# Substitutions in a nanobody against YmcA

The target is the cell fate regulator YmcA from Alicyclobacillus, possibly a single domain of it.

Target sequence: MDRNELWAEAEELADLLLKCPEIEAYLEAEASLREDAAAQAKMARLRELQEEIGTFQARQVPEAYYAHLIQEAESLLDELEKIPIVQAFLEAQQAVNDLLQEVTDRLAAAVRQRMHPHPPVQGTHTDHPPPSI

Starting nanobody, numbered sequentially: QVQLQESGGGSVQPGGSLTLSCAASGYNFSKRGFGWFRQAPGKENEGVAAIRSINGGTTYADSVKGRFTISRDNAKDTVYLRMNSLKPEDTAIYYCASYLGFNDDDARALYWGQGTQVTVSS

Here is the predicted structure of the unmutated complex.
Amino acid sequence: MDRNELWAEAEELADLLLKCPEIEAYLEAEASLREDAAAQAKMARLRELQEEIGTFQARQVPEAYYAHLIQEAESLLDELEKIPIVQAFLEAQQAVNDLLQEVTDRLAAAVRQRMHPHPPVQGTHTDHPPPSI
Amino acid sequence: QVQLQESGGGSVQPGGSLTLSCAASGYNFSKRGFGWFRQAPGKENEGVAAIRSINGGTTYADSVKGRFTISRDNAKDTVYLRMNSLKPEDTAIYYCASYLGFNDDDARALYWGQGTQVTVSS
Repeated sequence: MDRNELWAEAEELADLLLKCPEIEAYLEAEASLREDAAAQAKMARLRELQEEIGTFQARQVPEAYYAHLIQEAESLLDELEKIPIVQAFLEAQQAVNDLLQEVTDRLAAAVRQRMHPHPPVQGTHTDHPPPSI
Repeated sequence: QVQLQESGGGSVQPGGSLTLSCAASGYNFSKRGFGWFRQAPGKENEGVAAIRSINGGTTYADSVKGRFTISRDNAKDTVYLRMNSLKPEDTAIYYCASYLGFNDDDARALYWGQGTQVTVSS
């Protein structure tokens, strides 16, 4: 079996997936989020806080010393949650994850179905569709 | 001050199910993301599932997608991991962790539980 044919089919599937509304919505929301300077600044500050808090924890510094950093991070998450483009981006990201999971599940089920064919049918034969996952 | 306590581990046969619980205390549960991690003997720590504080979105490792479900109950300050169709490869110590993070890929776990053993064997 030529593995190059298999990879070519996978590339075609990827091309079809990119036409799905879920992928289009994600790309649009990602681009809009990337261009939102205020959201980007909050996300960058949150990453800095995570790093600083992690350093204090690794050095076993008492939490009271950096509690204000934790409170700032919580405030940034609350602010980000209220931004419509952030909401749209996270919802689109979840929809893409769900789509890709469904594709993976369907491919696995189809392979298993073909590896384990239906038992022989009775004398008055009616073919049934393959089971879903 | 902040404490995470896992429970629900045990031994099951392949194909079985378990539900792990993680009780959180000492902080603002609803403002935190949570995750489950696991460490099998002789292996590195592996992220299994995560749930964000923002919109409750979930993420799963490829090896558990479709079999495991993470959920949270903010009224009980508890995170769950429902594990179905368990395989011997799922044998590990499972740890609950909490985050202050926007995206699961960028998040750093801040607090860890002590772990609960899950064993899948005939």

All structures and outcomes here come from computation, and none was measured experimentally.

## Phe102 to Tyr, Asp106 to Gln, Arg108 to Lys

In the binder's CDR3, Phe102 rests against target Met43, Val86, Phe89 and Leu90, Asp106 grazes Arg47 and Gln50, and Arg108 forms a salt bridge with Glu51. The mutant ties with the starting design in silico, so the latter remains the incumbent. The pose shifts, Tyr102 meets target Met43, Leu46 and Leu80, and the bridge disappears. New packing may offset the losses.

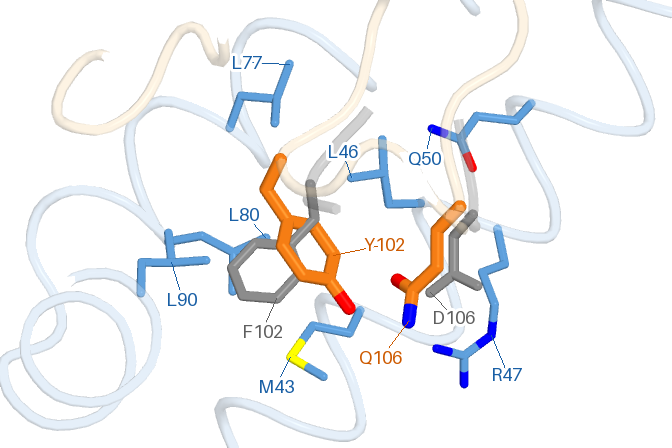
Phe102 to Tyr and Asp106 to Gln near target Met43, Arg47 and Leu90, with old side chains gray, new ones orange and target residues blue. Each close-up shows one of several predicted models, with close polar atoms joined by dashes; the discussion ignores those that don't recur across predictions.

## Lys31 to Arg, Asn103 to His

Lys31 in CDR1 lies against target Glu74 and pairs with Asp78, while Asn103 in CDR3 brushes Gln93. This mutant is far less likely to bind, by the model, and is dropped. No reliable pose emerges, even with the positive charge retained, so contacts cannot explain the result.

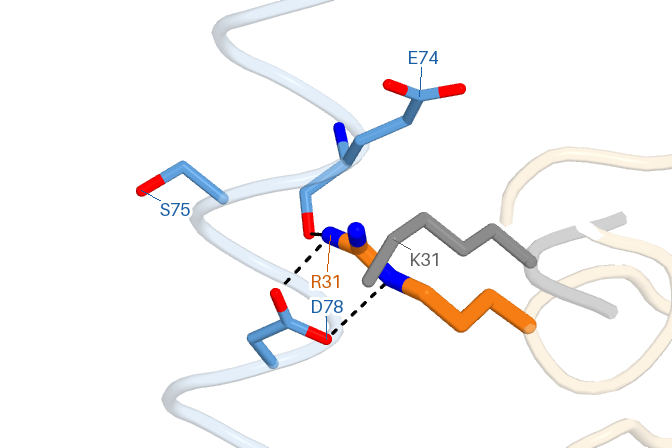
Lys31 to Arg beside target Glu74 and Asp78.

## Arg32 to Tyr, Gly57 to Ser

Arg32 in CDR1 makes a salt bridge to target Glu74, and Gly57 in CDR2 skims Gln94. The prediction is essentially unchanged, and the incumbent stays. Tyr32 hydrogen-bonds to that glutamate while binder Asn28 stops doing so, suggesting that a neutral donor can stand in for the charge.

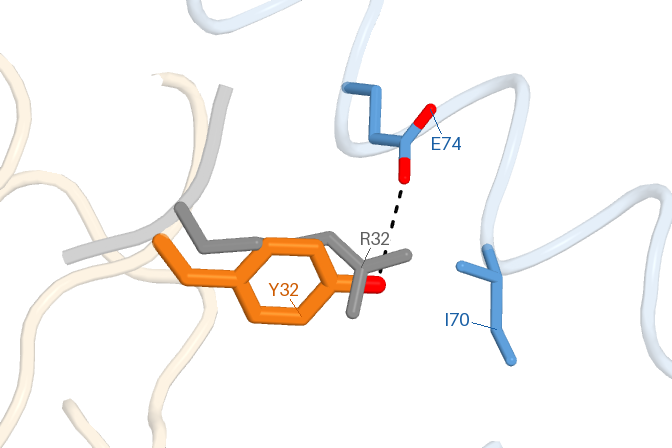
Arg32 to Tyr beside target Ile70 and Glu74.

## Ile54 to Pro, Tyr111 to Phe

Ile54 in CDR2 contacts target Leu77, Glu81 and Leu90, and Tyr111 in CDR3 hydrogen-bonds to Glu63. The pair underperforms in silico and is set aside. The model finds no dependable pose. Proline may distort the loop, and phenylalanine lacks the bonding hydroxyl, so either could be responsible.

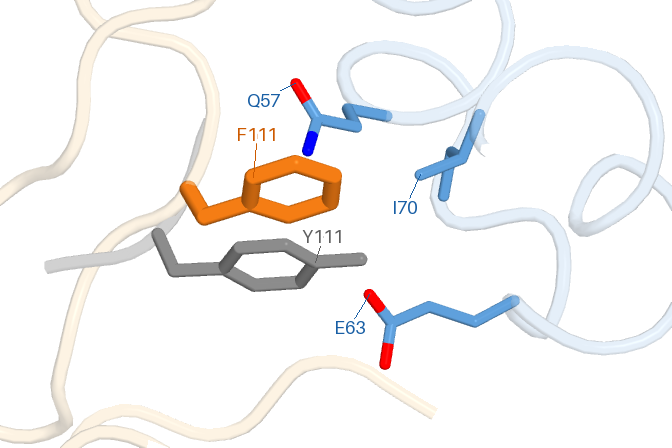
Tyr111 to Phe near target Gln57, Glu63 and Ile70.

## Arg32 to Tyr, Gly101 to Ala

Arg32 pairs with target Glu74, and Gly101 in CDR3 lightly touches Leu46, Gln50 and Leu77. The modelled interface improves, making this mutant the incumbent. Tyr32 again bonds to target Glu74, while Ala101 adds no contacts. Since the earlier Tyr32 mutant only tied, alanine may help by stiffening the loop, though it is not tested alone.

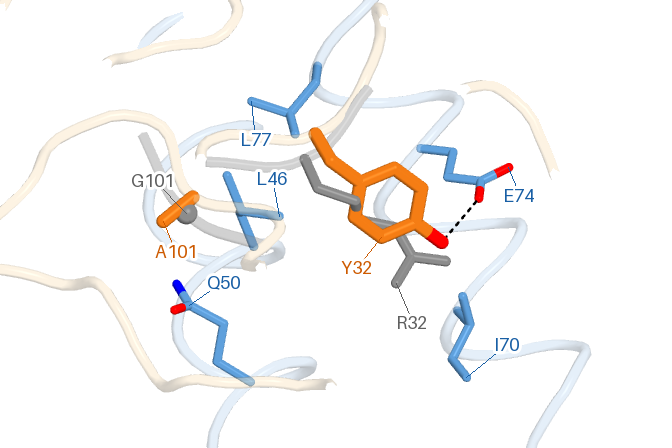
Arg32 to Tyr and Gly101 to Ala near target Leu46, Gln50, Glu74 and Leu77.

## Phe102 to Leu, Asp106 to Glu

Phe102 now covers target Leu33, Met43, Leu80, Val86, Phe89 and Leu90. Asp106 forms a salt bridge with target Arg47 and a backbone hydrogen bond with Gln50. The mutant comes out ahead in the prediction and takes over. Leu102 keeps only target Met43, Val86 and Leu90, and Glu106 makes just glancing contact. These thinner contacts do not explain the gain.

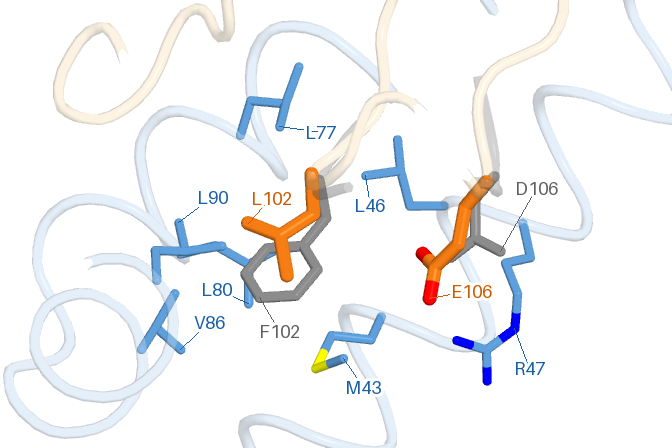
Phe102 to Leu and Asp106 to Glu near target Met43, Arg47, Val86 and Leu90.

## Asn55 to Gly, Asn103 to Phe

Asn55 in CDR2 grazes target Leu90 and Glu91, and Asn103 hydrogen-bonds to Gln93. The change is predicted to weaken binding and is not kept. Gly55 loses touch, while Phe103 reaches target Met43, Phe89 and Leu90 as binder Leu102 loses Leu90. The ring may crowd its neighbour as well as forfeiting a hydrogen bond.

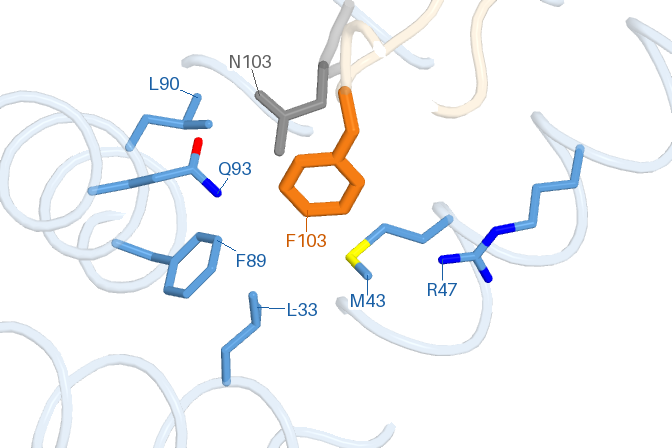
Asn103 to Phe among target Met43, Phe89, Leu90 and Gln93.

## Asn28 to Gln, Leu102 to Ile, Asp105 to Thr

Asn28 in CDR1 brushes target Glu74, Leu102 sits against Met43, Val86 and Leu90, and Asp105 in CDR3 has no stable partner. This mutant outperforms the incumbent in silico and replaces it. Gln28 makes no lasting contact, Ile102 trades target Val86 for Leu80, and Thr105 skims Gln93. Binder Asn103 and Glu106 gain packing on target Leu90 and Met43, respectively, so the loop may be seated better.

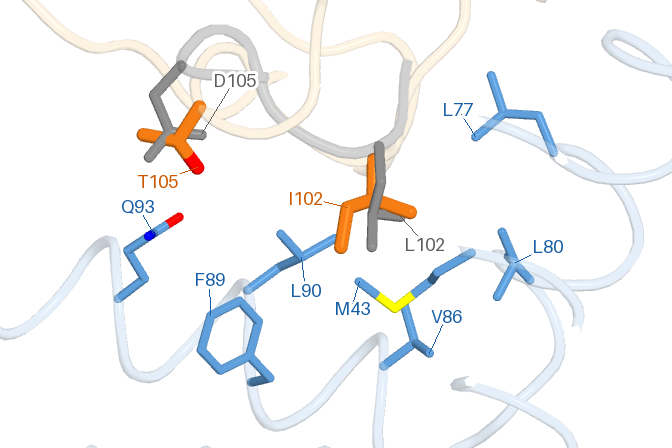
Leu102 to Ile and Asp105 to Thr near target Met43, Leu80, Leu90 and Gln93.

## Arg52 to Ser, Ile102 to Leu

Arg52 in CDR2 leans on target Leu90, and Ile102 touches Met43, Leu80 and Leu90. The modelled interface deteriorates, and the incumbent holds. Leu102 spreads to target Leu77 and Val86, but Ser52 reaches nothing and binder Asn103 loses Leu90. Reduced cover over that leucine is a plausible cost.

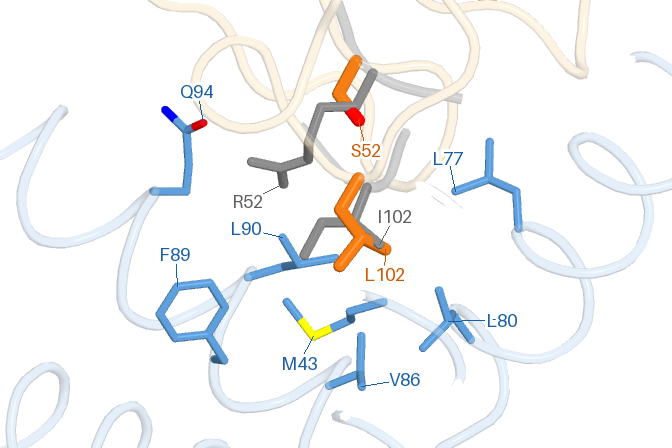
Ile102 to Leu and Arg52 to Ser around target Met43, Leu80 and Leu90.

## Tyr32 to Phe, Ser53 to His, Leu110 to Pro

Tyr32 bonds to target Glu74, and Ser53 in CDR2 grazes Leu77. Leu110 in CDR3 contacts target Ile53 and makes a backbone hydrogen bond to Gln57. The mutant comes out behind in the prediction and is discarded. His53 gains a bond to target Glu81, but Phe32 and Pro110 disengage, probably because one lacks a hydroxyl and the other a backbone NH.

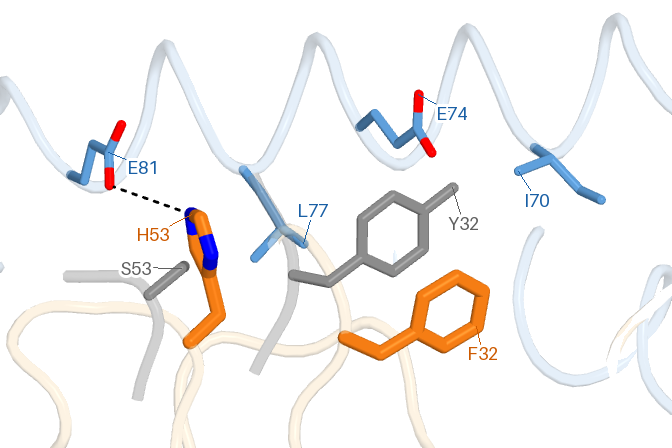
Tyr32 to Phe and Ser53 to His near target Glu74, Leu77 and Glu81.

## Thr59 to Val, Asn103 to Val, Thr105 to Val

Thr59 in CDR2 brushes target Asn97, Asn103 touches Leu90 and bonds to Gln93, and Thr105 skims Gln93. Together the valines are predicted to weaken binding greatly, so none is kept. Only Val103 stays engaged, against target Met43, Phe89 and Leu90, while binder Glu106 loses its hold on Met43, Arg47 and Gln50. As with Phe103, a nonpolar side chain here may unsettle the loop.

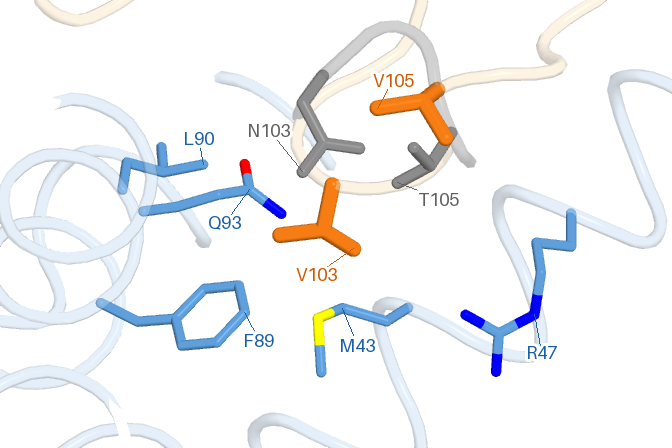
Asn103 to Val and Thr105 to Val near target Phe89, Leu90 and Gln93.

## Ile54 to Leu, Ala101 to Gly

Ile54 rests on target Glu81 and Leu90, and Ala101 lightly touches Leu46, Gln50 and Leu77. The mutant underperforms badly in silico, leaving the incumbent in place. Both positions keep their partners, although binder Tyr32 and Leu110 lose packing. Contacts explain little, but the result fits the idea that alanine steadies CDR3.

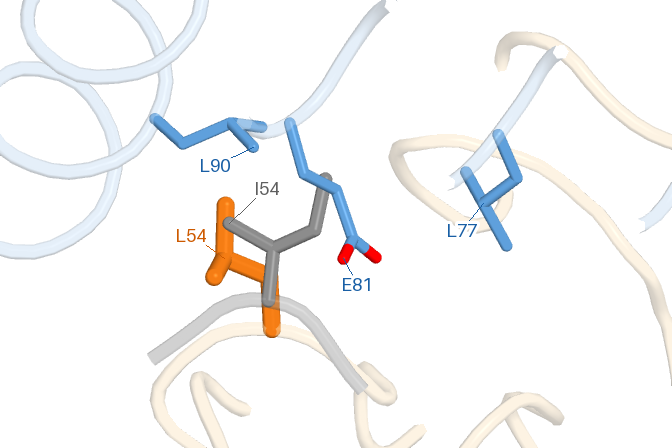
Ile54 to Leu beside target Leu77, Glu81 and Leu90.

## Leu100 to Lys, Tyr111 to Asp

Leu100 in CDR3 lies against target Ala73, Glu74 and Leu77, while Tyr111 contacts and bonds to Glu63. By the model, this mutant is much less likely to bind, and it is dropped. No trustworthy pose is found. Lysine would bring charge onto a largely nonpolar patch, and aspartate could repel target Glu63.

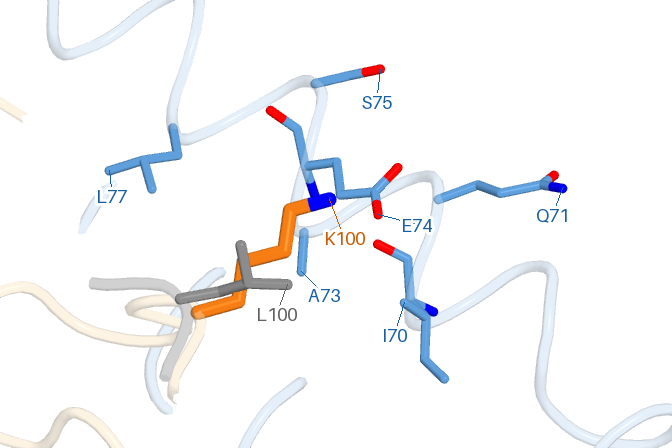
Leu100 to Lys, overlaid on the incumbent's pose, near target Ala73, Glu74 and Leu77.

## Leu100 to Phe, Glu106 to Lys, Arg108 to Lys

Leu100 covers target Ala73, Glu74 and Leu77, Glu106 engages Met43, Arg47 and Gln50, and Arg108 lies along Gln50 and Glu51. The modelled interface deteriorates sharply, so the incumbent stays. Phe100 extends to target Leu46 and Ile70, but Lys106 detaches and Lys108 keeps only a backbone bond to Gln50. Reversing the charge beside target Arg47 is a likely contributor.

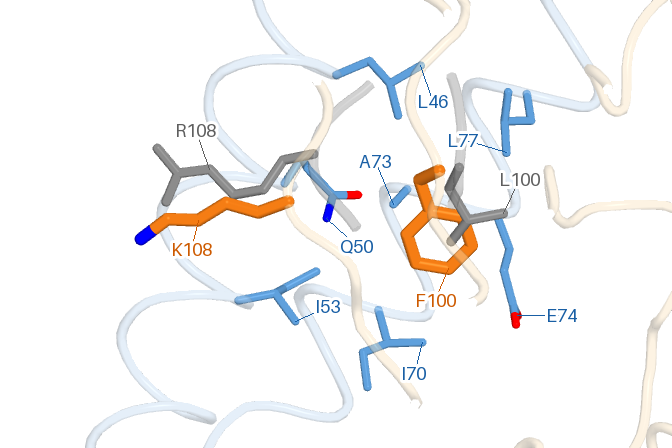
Leu100 to Phe and Arg108 to Lys near target Leu46, Gln50, Ile70 and Leu77.

## Ile102 to Leu, Leu110 to Val, Tyr111 to Phe

Ile102 touches target Met43, Leu80 and Leu90, Leu110 engages Ile53 and Gln57, and Tyr111 bonds to Glu63. The mutant falls far behind in the prediction and is not kept. Leu102 adds target Val86, Val110 preserves its contacts, and Phe111 leaves Glu63 for Gln57 and Ile70. The missing hydroxyl is a suspect, since every mutant lacking Tyr111 loses ground, though each carries other substitutions.

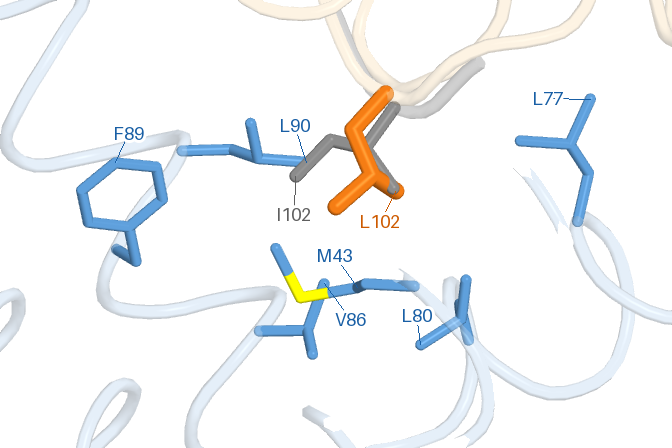
Ile102 to Leu among target Met43, Leu80, Val86 and Leu90.

## The final design and what YmcA wants

The best design is the last incumbent, with Asn28 to Gln, Arg32 to Tyr, Gly101 to Ala, Leu102 to Ile, Asp105 to Thr and Asp106 to Glu. It far outperforms the start in silico, with a confidently modelled interface.

Final sequence: QVQLQESGGGSVQPGGSLTLSCAASGYQFSKYGFGWFRQAPGKENEGVAAIRSINGGTTYADSVKGRFTISRDNAKDTVYLRMNSLKPEDTAIYYCASYLAINDTEARALYWGQGTQVTVSS

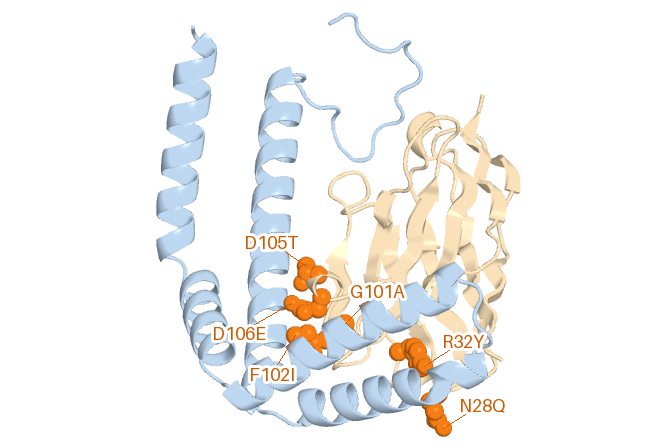
The final complex, with the target pale blue, the binder pale orange and side chains that differ from the start as orange spheres.

Because substitutions came in groups, each preference is an inference. The predictions favor aliphatic side chains on the target's helical face: binder Leu100 on Ala73 and Leu77, Ile102 on Met43, Leu80 and Leu90, Ile54 on Leu90, and Leu110 on Ile53, with Ala101 supporting the loop.

Around this core, they favor matched polar partners: binder Tyr32 for Glu74, Tyr111 for Glu63, Lys31 for Asp78, Asn103 for Gln93 and Glu106 for Arg47. Long arginines at binder positions 52 and 108 cover target Leu90 and Gln50, respectively.

The predictions disfavor removing the tyrosine hydroxyls, nonpolar residues at 103, lysine at 100 or 106, and proline at 54 or 110. Extra hydrophobic contact repeatedly fails to rescue mutants that give up polar partners.